# Shaping an antibody around a tryptophan and a tyrosine

A tryptophan sits on a loop of our target, a UBX domain-containing protein from Aspergillus, offering a broad ring system and an NH that can donate a hydrogen bond. A tyrosine on another loop and a short helical stretch round out the site. The binder is an antibody Fv. Every structure and binding effect here comes from computation, and none is measured.

Target sequence: MSDRKRVIIRFDWDKFNDVNEKVINIIREDTGTDQFIVQPSYPPVYHPPPLSEDAIEKLKALDGVQLTFPDDEE

Starting Fv: VH: EVQLVQSGAEVKKPGESLKISCKGSGYTFTIELIGWVRQMPGEGLEWLGIIHVDEEDAKYSPSFQGQVTISVDKSINTAYLHWSSLKASDTAMYFCARYRKVDILNGKLIHALDPWGQGTLVTVSS VL: EIQMTQSPSTLSASVGDRVTITCRASQSIGIALAWYQQKPGKAPKLLIYKASTLESGVPSRFSASGSGTEFTLTISGLQPDDFATYYCQQQDVTSSAFGQGTKVEIK

Computed backbone of the complex, before any changes:
């Protein structure tokens, strides 16, 4: 059983098109799905299934990707 | 319907400052990308840049970086194009336009310019 | 940055003619290309987006095709209202470059 965290994914608006395909691929490879809740703004806000630590590290390495961890303590 | 109304024509001298405006109206004008396009007399369309209204953050064509400033006052849905010191070569028609999302392809958002403002003619001469 | 090159620069034609305008991108842009029509003293008007999709209200005599680096706009049966300048544009919010334009003039 791997430790997984809920994450909210946001984008720099001017980098979304450069990086979004990579973000979707990371989520799909880690969770088996690219179907998740999307807040429809420009850029959109992603609410994927809980992600592994490995997937989170891959996302952190991407330029223009911002992560928020709603389950982290205050 | 979304409409863009631009400020009136300007006649200026070299070295003067100028700020022209593009006021948007529409029932859900809260998440918009506004672009600026220059057209020199008898010439084609040149993309100057774009601004994200809500974040008040602009991106410029590399060819025009540092030549003009794009800004927005989101409280009144108005974008601006600003020169601190006009040159005769700034004589042109200036259009604003809204980026309308028209699709998503391979994870990329695709936009087209619609609607356009009516244009602002700026004439800079001695 | 991607450069858009349009040809011809000027085209003389008669009512009823078939005209074709070409746009070339310096790098592949897939199908992310729009076409605009502009008449003197007026703002441009969106005709086509995604390389081949007609905007609502655009007459069916307008058509377009292409992908990657080569794109065409065709007017089949040119009408008086079609004498204008036509521009292609890359559909990228961070680099929305236009072609140089093609002026379609009455012969």
């Amino acid at each position: 059983m791997s430790d997984r965290k809920r994450v909210i994914i946001r984008f720099d608006w001017d980098k979304f098109n450069d990086v979004n395909e990579k973000v979707i691929n990371i989520i799909r490879e880690d969770t088996g799905t690219d179907q998740f809740i999307v807040q429809p703004s420009y850029p959109p806000v992603y609410h994927p299934p809980p992600l592994s630590e490995d997937a989170i590290e891959k996302l952190k390495a991407l330029d223009g990707v911002q992560l928020t961890f709603p389950d982290d303590e205050e | 319907e979304v409409q863009l109304v631009q400020s009136g024509a300007e006649v200026k001298k070299p070295g003067e400052s100028l700020k022209i405006s593009c006021k948007g109206s529409g029932y859900t004008f809260t998440i918009e990308l506004i672009g600026w396009v220059r057209q020199m007399p008898g010439e084609g369309l040149e993309w100057l840049g774009i601004i994200h209204v809500d974040e008040e953050d602009a991106k410029y064509s590399p060819s025009f970086q540092g030549q003009v400033t794009i800004s927005v006052d989101k409280s009144i849905n108005t974008a601006y194009l600003h020169w601190s010191s006009l040159k005769a070569s700034d004589t042109a028609m200036y259009f604003c336009a809204r980026y309308r999302k028209v699709d998503i392809l391979n994870g990329k958002l695709i936009h087209a310019l619609d609607p356009w403002g009516q244009g602002t003619l700026v004439t800079v001469s001695s | 940055e991607i450069q858009m090159t349009q040809s011809p620069s000027t085209l003389s034609a008669s009512v009823g003619d078939r005209v074709t305008i070409t746009c070339r991108a310096s790098q592949s842009i897939g199908i992310a290309l729009a076409w605009y029509q502009q008449k003197p003293g007026k703002a441009p008007k969106l005709l086509i987006y995604k390389a081949s999709t007609l905007e609502s209200g655009v007459p069916s005599r307008f058509s377009a095709s292409g992908s990657g680096t080569e794109f065409t706009l065709t007017i089949s049966g040119l009408q008086p209202d079609d004498f204008a300048t036509y521009y292609c544009q890359q559909q990228d919010v961070t680099s929305s470059a236009f072609g140089q334009g093609t002026k379609v003039e009455i012969k």

Numbering runs sequentially along each chain. H: and L: mark the antibody's heavy and light chains, and residues without a prefix, such as Trp13 and Tyr42, belong to the target. Each variant is built from the current lead and compared with it, beginning with the starting Fv.

## The residues around Trp13

Changing H:leucine 33 to tyrosine and H:isoleucine 50 to tyrosine gives a poorer predicted binder. In the lead, both lie against Trp13, and H:Leu33 in CDR-H1 also reaches Tyr42. The variant cannot be placed reliably on the target. Two added rings may crowd the tryptophan, though neither can be blamed individually.

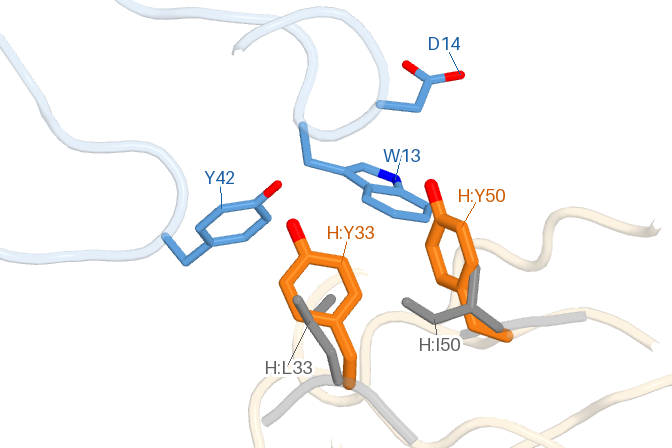
H:leucine 33 to tyrosine and H:isoleucine 50 to tyrosine, overlaid on the earlier pose near Trp13, Asp14 and Tyr42, with old side chains gray, new ones orange and target residues blue. Throughout, dashed lines are the polar contacts of just the one model drawn; the text counts only contacts that most of the models share.

With H:lysine 59 to isoleucine, predicted binding is weaker. This CDR-H2 lysine rests against Trp13, and without it the model finds no dependable binding arrangement. A short, branched side chain probably cannot replace its reach, or its positive charge near Asp14.

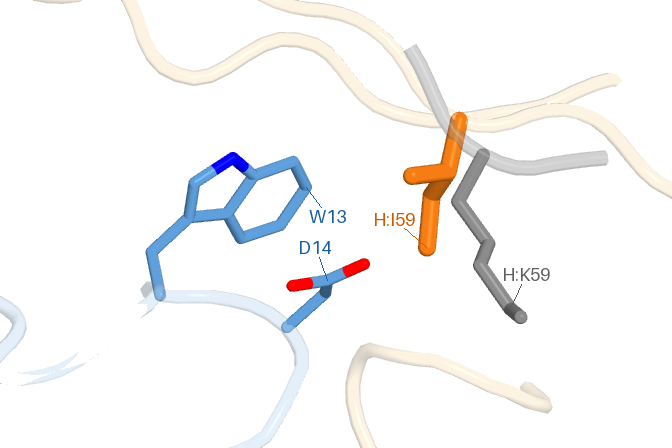
H:lysine 59 to isoleucine beside Trp13 and Asp14.

## CDR-H3 and its neighbors

The variant carrying H:leucine 109 to serine is predicted to bind more tightly and becomes the current lead. Like leucine, serine touches Phe16 and Tyr42 and hydrogen-bonds to Asn17 through its backbone. The difference appears elsewhere, as H:Glu32 now meets Tyr42 and hydrogen-bonds to its backbone. The gain may therefore come from a small resettling of the interface.

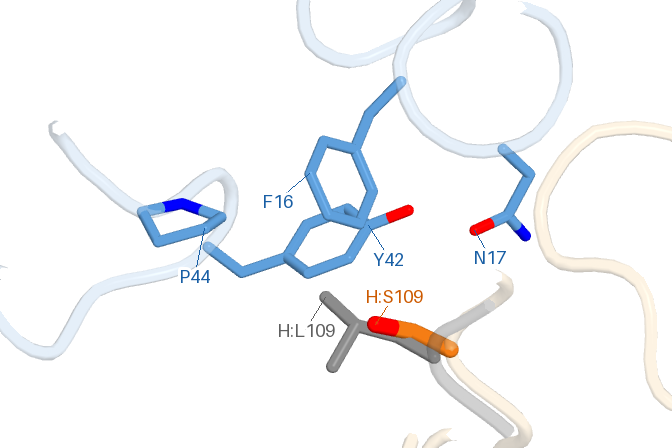
H:leucine 109 to serine among Phe16, Asn17, Tyr42 and Pro44.

Pairing H:leucine 33 to isoleucine with L:threonine 94 to leucine makes predicted binding much weaker. The original residues contact Trp13 and Tyr42 on the heavy side and Asp14 on the light side, while the variant's placement is uncertain. Altered branching between the rings could be responsible, as could a greasy group beside an acid.

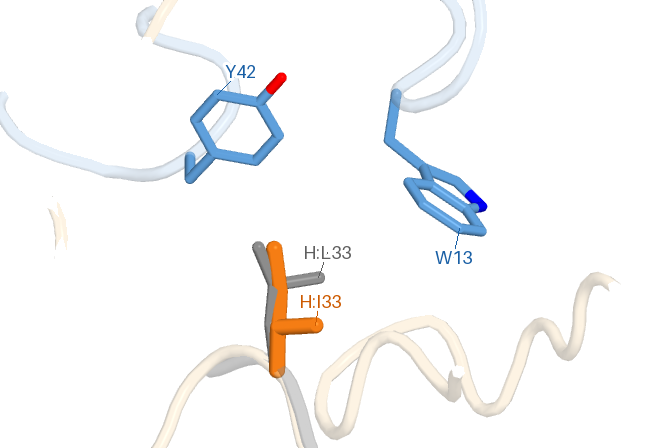
H:leucine 33 to isoleucine, overlaid on the earlier pose with Trp13 and Tyr42.

Changing H:glycine 107 to arginine leaves predicted binding about the same, so the lead stays. The backbone hydrogen bond to Asn20 survives, and arginine adds contact with Glu21 and Ile24 and a salt bridge to Asp34. It also approaches the positively charged Arg28, whose repulsion may offset those additions.

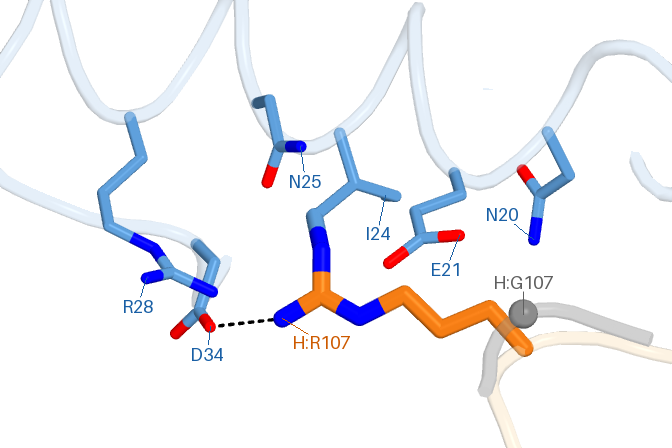
H:glycine 107 to arginine near Asn20, Glu21, Ile24, Arg28 and Asp34.

## CDR-H2 and CDR-L3 beside the Trp13 loop

Together, H:histidine 52 to leucine and L:threonine 94 to lysine yield a poorer predicted binder. The histidine links two target loops, touching Trp13 and hydrogen-bonding to the Tyr42 backbone. Leucine's side chain cannot make that bond. Lysine might seem a natural partner for Asp14, which the threonine touches, but with no trustworthy model of the complex its effect is unknown.

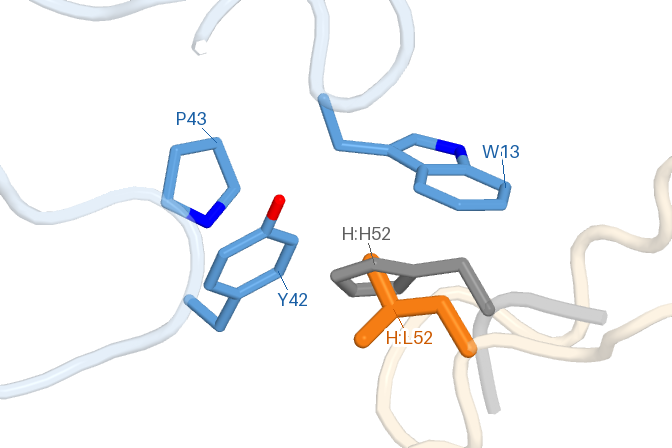
H:histidine 52 to leucine with Trp13, Tyr42 and Pro43.

Predicted binding is weaker with H:aspartate 57 to phenylalanine. The aspartate's side chain hydrogen-bonds to Trp13. Phenylalanine leans on that residue and bonds to it through the backbone instead, while H:Glu55 also comes into contact. The extra surface seems a poor trade for the carboxylate's bond.

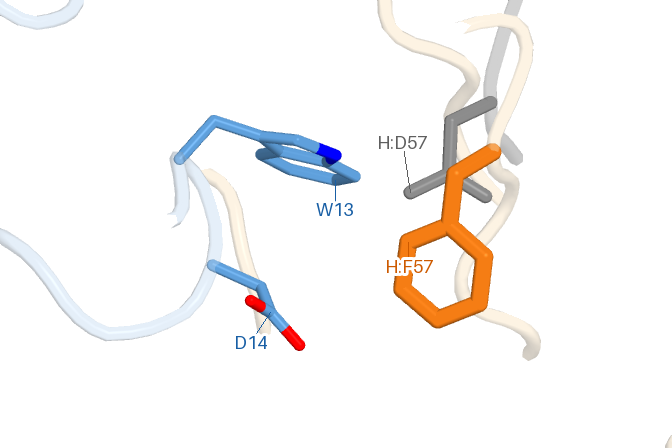
H:aspartate 57 to phenylalanine beside Trp13 and Asp14.

## Around the two aromatic rings

Changing H:histidine 111 to phenylalanine produces a better predicted binder, which takes over as the lead. Both versions of this CDR-H3 residue sit against Tyr42, and histidine shows no hydrogen bond to the target that could be lost. A slightly larger, less polar ring plausibly suits the tyrosine better.

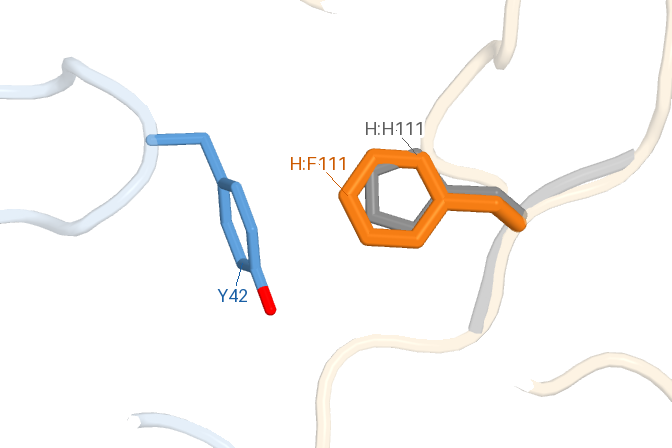
H:histidine 111 to phenylalanine next to Tyr42.

The combination of H:isoleucine 50 to tryptophan and H:phenylalanine 111 to aspartate is predicted to bind far more weakly. It puts bulk where isoleucine meets Trp13 and a charge where phenylalanine meets Tyr42, and no convincing complex emerges. Either substitution could be damaging, and this variant cannot separate them.

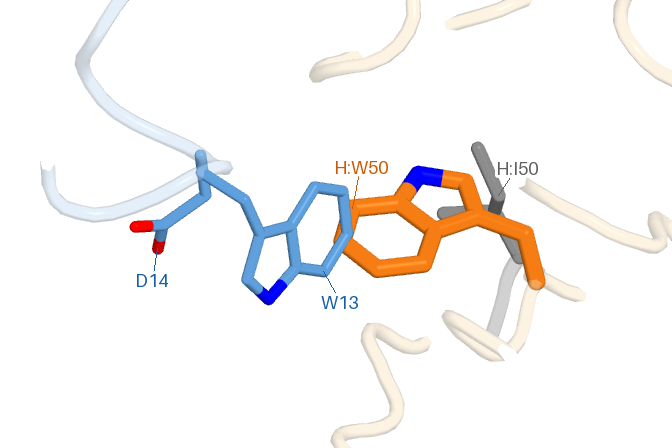
H:isoleucine 50 to tryptophan, overlaid on the earlier pose with Trp13 and Asp14.

With H:aspartate 57 to tyrosine, the antibody is a poorer predicted binder. Tyrosine behaves much as phenylalanine does, replacing the side-chain hydrogen bond to Trp13 with ring contact and a backbone bond. Its hydroxyl evidently does not stand in for the shorter, charged aspartate.

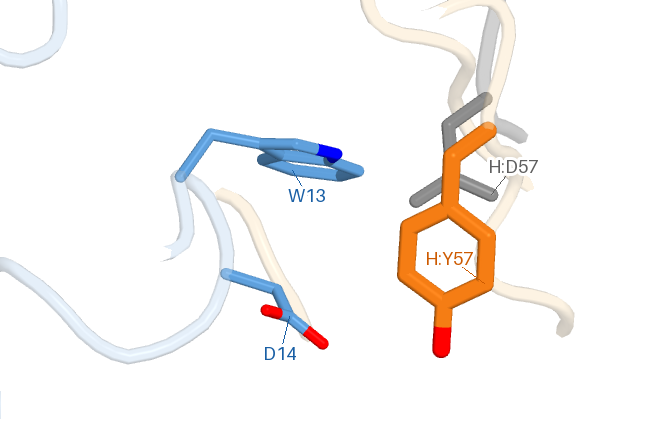
H:aspartate 57 to tyrosine beside Trp13 and Asp14.

## CDR-H3 along Phe16 and Tyr42

Changing H:serine 109 to glycine makes predicted binding much weaker. The backbone still hydrogen-bonds to Asn17, but the contact with Tyr42 disappears with the side chain. Glycine's flexibility may also loosen the loop, which would help explain so large a loss from so small a change.

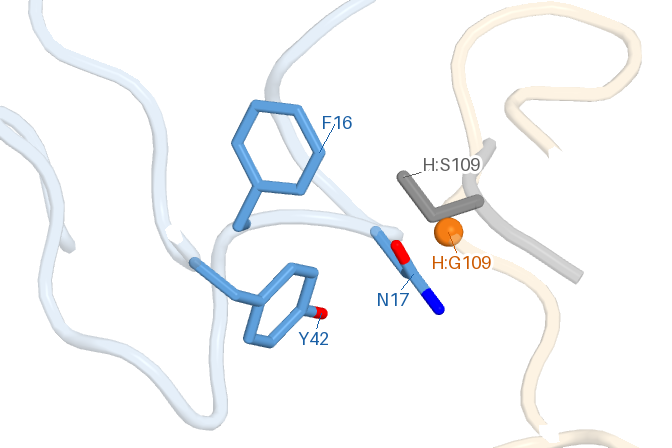
H:serine 109 to glycine near Phe16, Asn17 and Tyr42.

For H:serine 109 to tyrosine, predicted binding is stronger, and this variant becomes the lead. The backbone bond to Asn17 stays. Whereas serine in the preceding lead touches only Tyr42 with its side chain, the new ring spans Phe16, Tyr42 and Pro44. Since serine outperforms leucine here, size alone is no explanation. A flat ring probably fits this aromatic and proline surface particularly well.

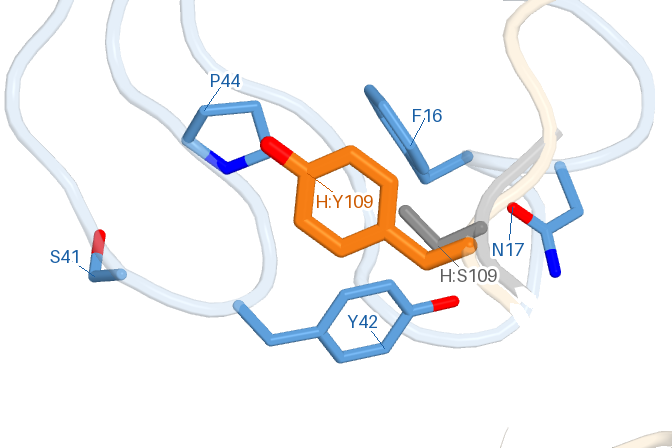
H:serine 109 to tyrosine among Phe16, Asn17, Ser41, Tyr42 and Pro44.

The substitution H:phenylalanine 111 to valine gives a far poorer predicted binder. Valine loses the contact with Tyr42, and although H:Lys101 and L:Val93 now touch that residue, they do not compensate. Being hydrophobic is apparently not enough: both histidine and phenylalanine have a ring that reaches the tyrosine.

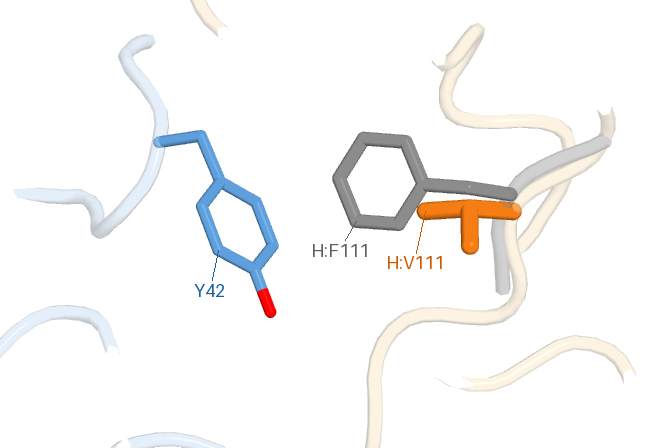
H:phenylalanine 111 to valine with Tyr42.

## The rim around Trp13 and Asp14

With L:valine 93 to tyrosine, the antibody is predicted to bind more weakly. This CDR-L3 valine only grazes Trp13 and Tyr42. Tyrosine presses against both and against Asp14, hydrogen-bonding to Tyr42 and to the Trp13 backbone. Meanwhile, L:Thr94 loses touch with Asp14. The ring may displace its neighbor, but the richer contacts do not readily explain the decline.

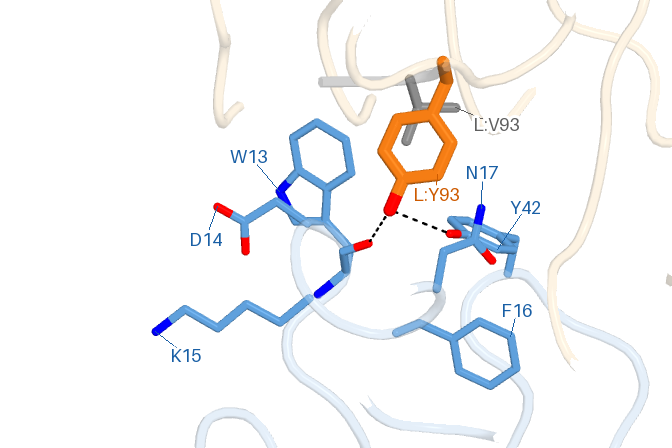
L:valine 93 to tyrosine near Trp13, Asp14 and Tyr42.

Changing H:glutamate 55 to methionine along with H:aspartate 57 to methionine weakens predicted binding. H:Met55 keeps the glutamate's contact with Trp13 and adds Pro43, while H:Met57 merely brushes Trp13 and Asp14. Losing the aspartate's hydrogen bond fits the other results at H:57, although removing the neighboring acid could also matter.

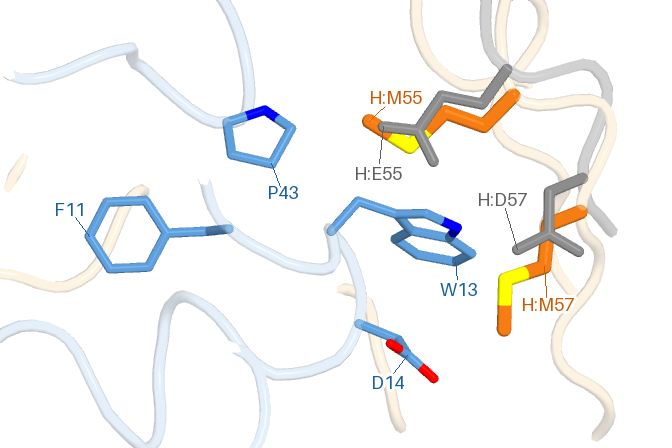
H:glutamate 55 to methionine and H:aspartate 57 to methionine near Phe11, Trp13, Asp14 and Pro43.

## Outlying loop positions and the Asn20 edge

The pair H:phenylalanine 29 to serine and H:isoleucine 104 to threonine makes a better predicted binder and is carried forward. Neither position, in CDR-H1 and CDR-H3 respectively, holds a lasting contact with the target before or after. Contacts therefore offer no explanation. The smaller, polar residues might alter how the loops sit, but neither can be credited alone.

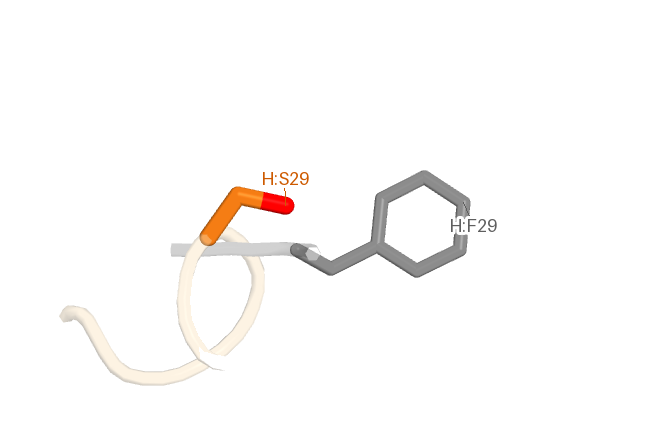
H:phenylalanine 29 to serine, with no target residue close enough to draw.

Combining H:glycine 107 to serine with L:alanine 32 to phenylalanine gives stronger predicted binding and a new lead. Serine keeps the backbone hydrogen bond to Asn20 and adds contact with Asn20 and Glu21. The CDR-L1 position stays clear of the target with either side chain. This variant by itself cannot show which substitution matters.

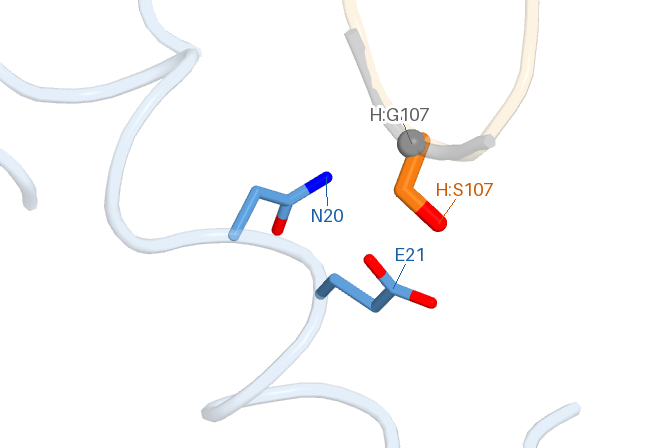
H:glycine 107 to serine beside Asn20 and Glu21.

Reversing one of them, H:serine 107 to glycine, leaves predicted binding essentially unchanged, and the lead keeps its serine. The added contacts with Asn20 and Glu21 vanish while the backbone bond remains. That points to L:Phe32 as the likelier source of the preceding gain, perhaps through support of nearby antibody loops.

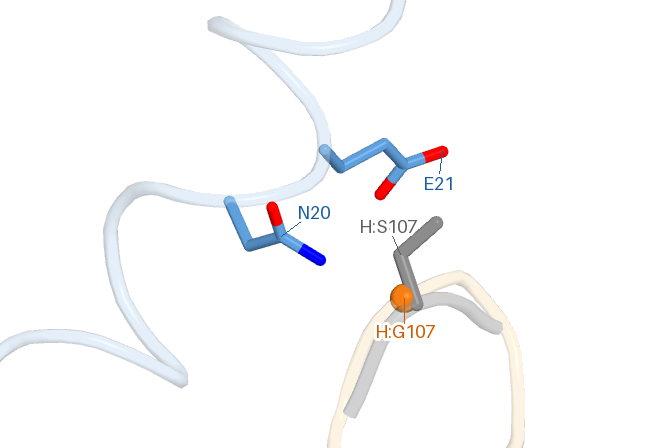
H:serine 107 to glycine beside Asn20 and Glu21.

## What this target wants

The best design overall carries H:Ser29, H:Thr104, H:Ser107, H:Tyr109, H:Phe111 and L:Phe32. It is predicted to bind far more tightly than the starting Fv, with a confidently modelled interface.

Final Fv: VH: EVQLVQSGAEVKKPGESLKISCKGSGYTSTIELIGWVRQMPGEGLEWLGIIHVDEEDAKYSPSFQGQVTISVDKSINTAYLHWSSLKASDTAMYFCARYRKVDTLNSKYIFALDPWGQGTLVTVSS VL: EIQMTQSPSTLSASVGDRVTITCRASQSIGIFLAWYQQKPGKAPKLLIYKASTLESGVPSRFSASGSGTEFTLTISGLQPDDFATYYCQQQDVTSSAFGQGTKVEIK

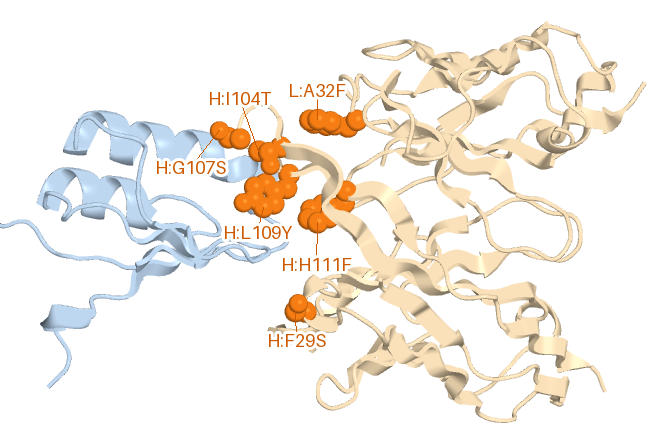
The whole final complex, with the target pale blue, the binder pale orange and the side chains that differ from the start as orange spheres.

Around Tyr42, the predictions favor aromatic side chains from CDR-H3: phenylalanine at H:111, and tyrosine at H:109, where it also covers Phe16 and Pro44. H:Glu32 and H:His52 supply hydrogen bonds to the Tyr42 backbone.

Around Trp13, they favor the existing mix of aliphatic and polar residues. H:Asp57 provides a side-chain hydrogen bond, and H:Lys59 lies along the tryptophan and, in the final model, forms a salt bridge with Asp14. H:Leu33, H:Ile50, H:His52 and L:Thr94 also look worth keeping, though they are only tested in paired substitutions.

Along the helix, the hydrogen bonds mostly involve backbone atoms, linking H:107 to Asn20 and both H:Lys108 and H:Tyr109 to Asn17. Glycine, serine and arginine all serve about equally at H:107, and positions away from the target can matter too.

The predictions argue against glycine at H:109, valine at H:111, replacing the charges at H:57 and H:59 with hydrophobic groups, and adding rings around Trp13, even when those rings make more contacts.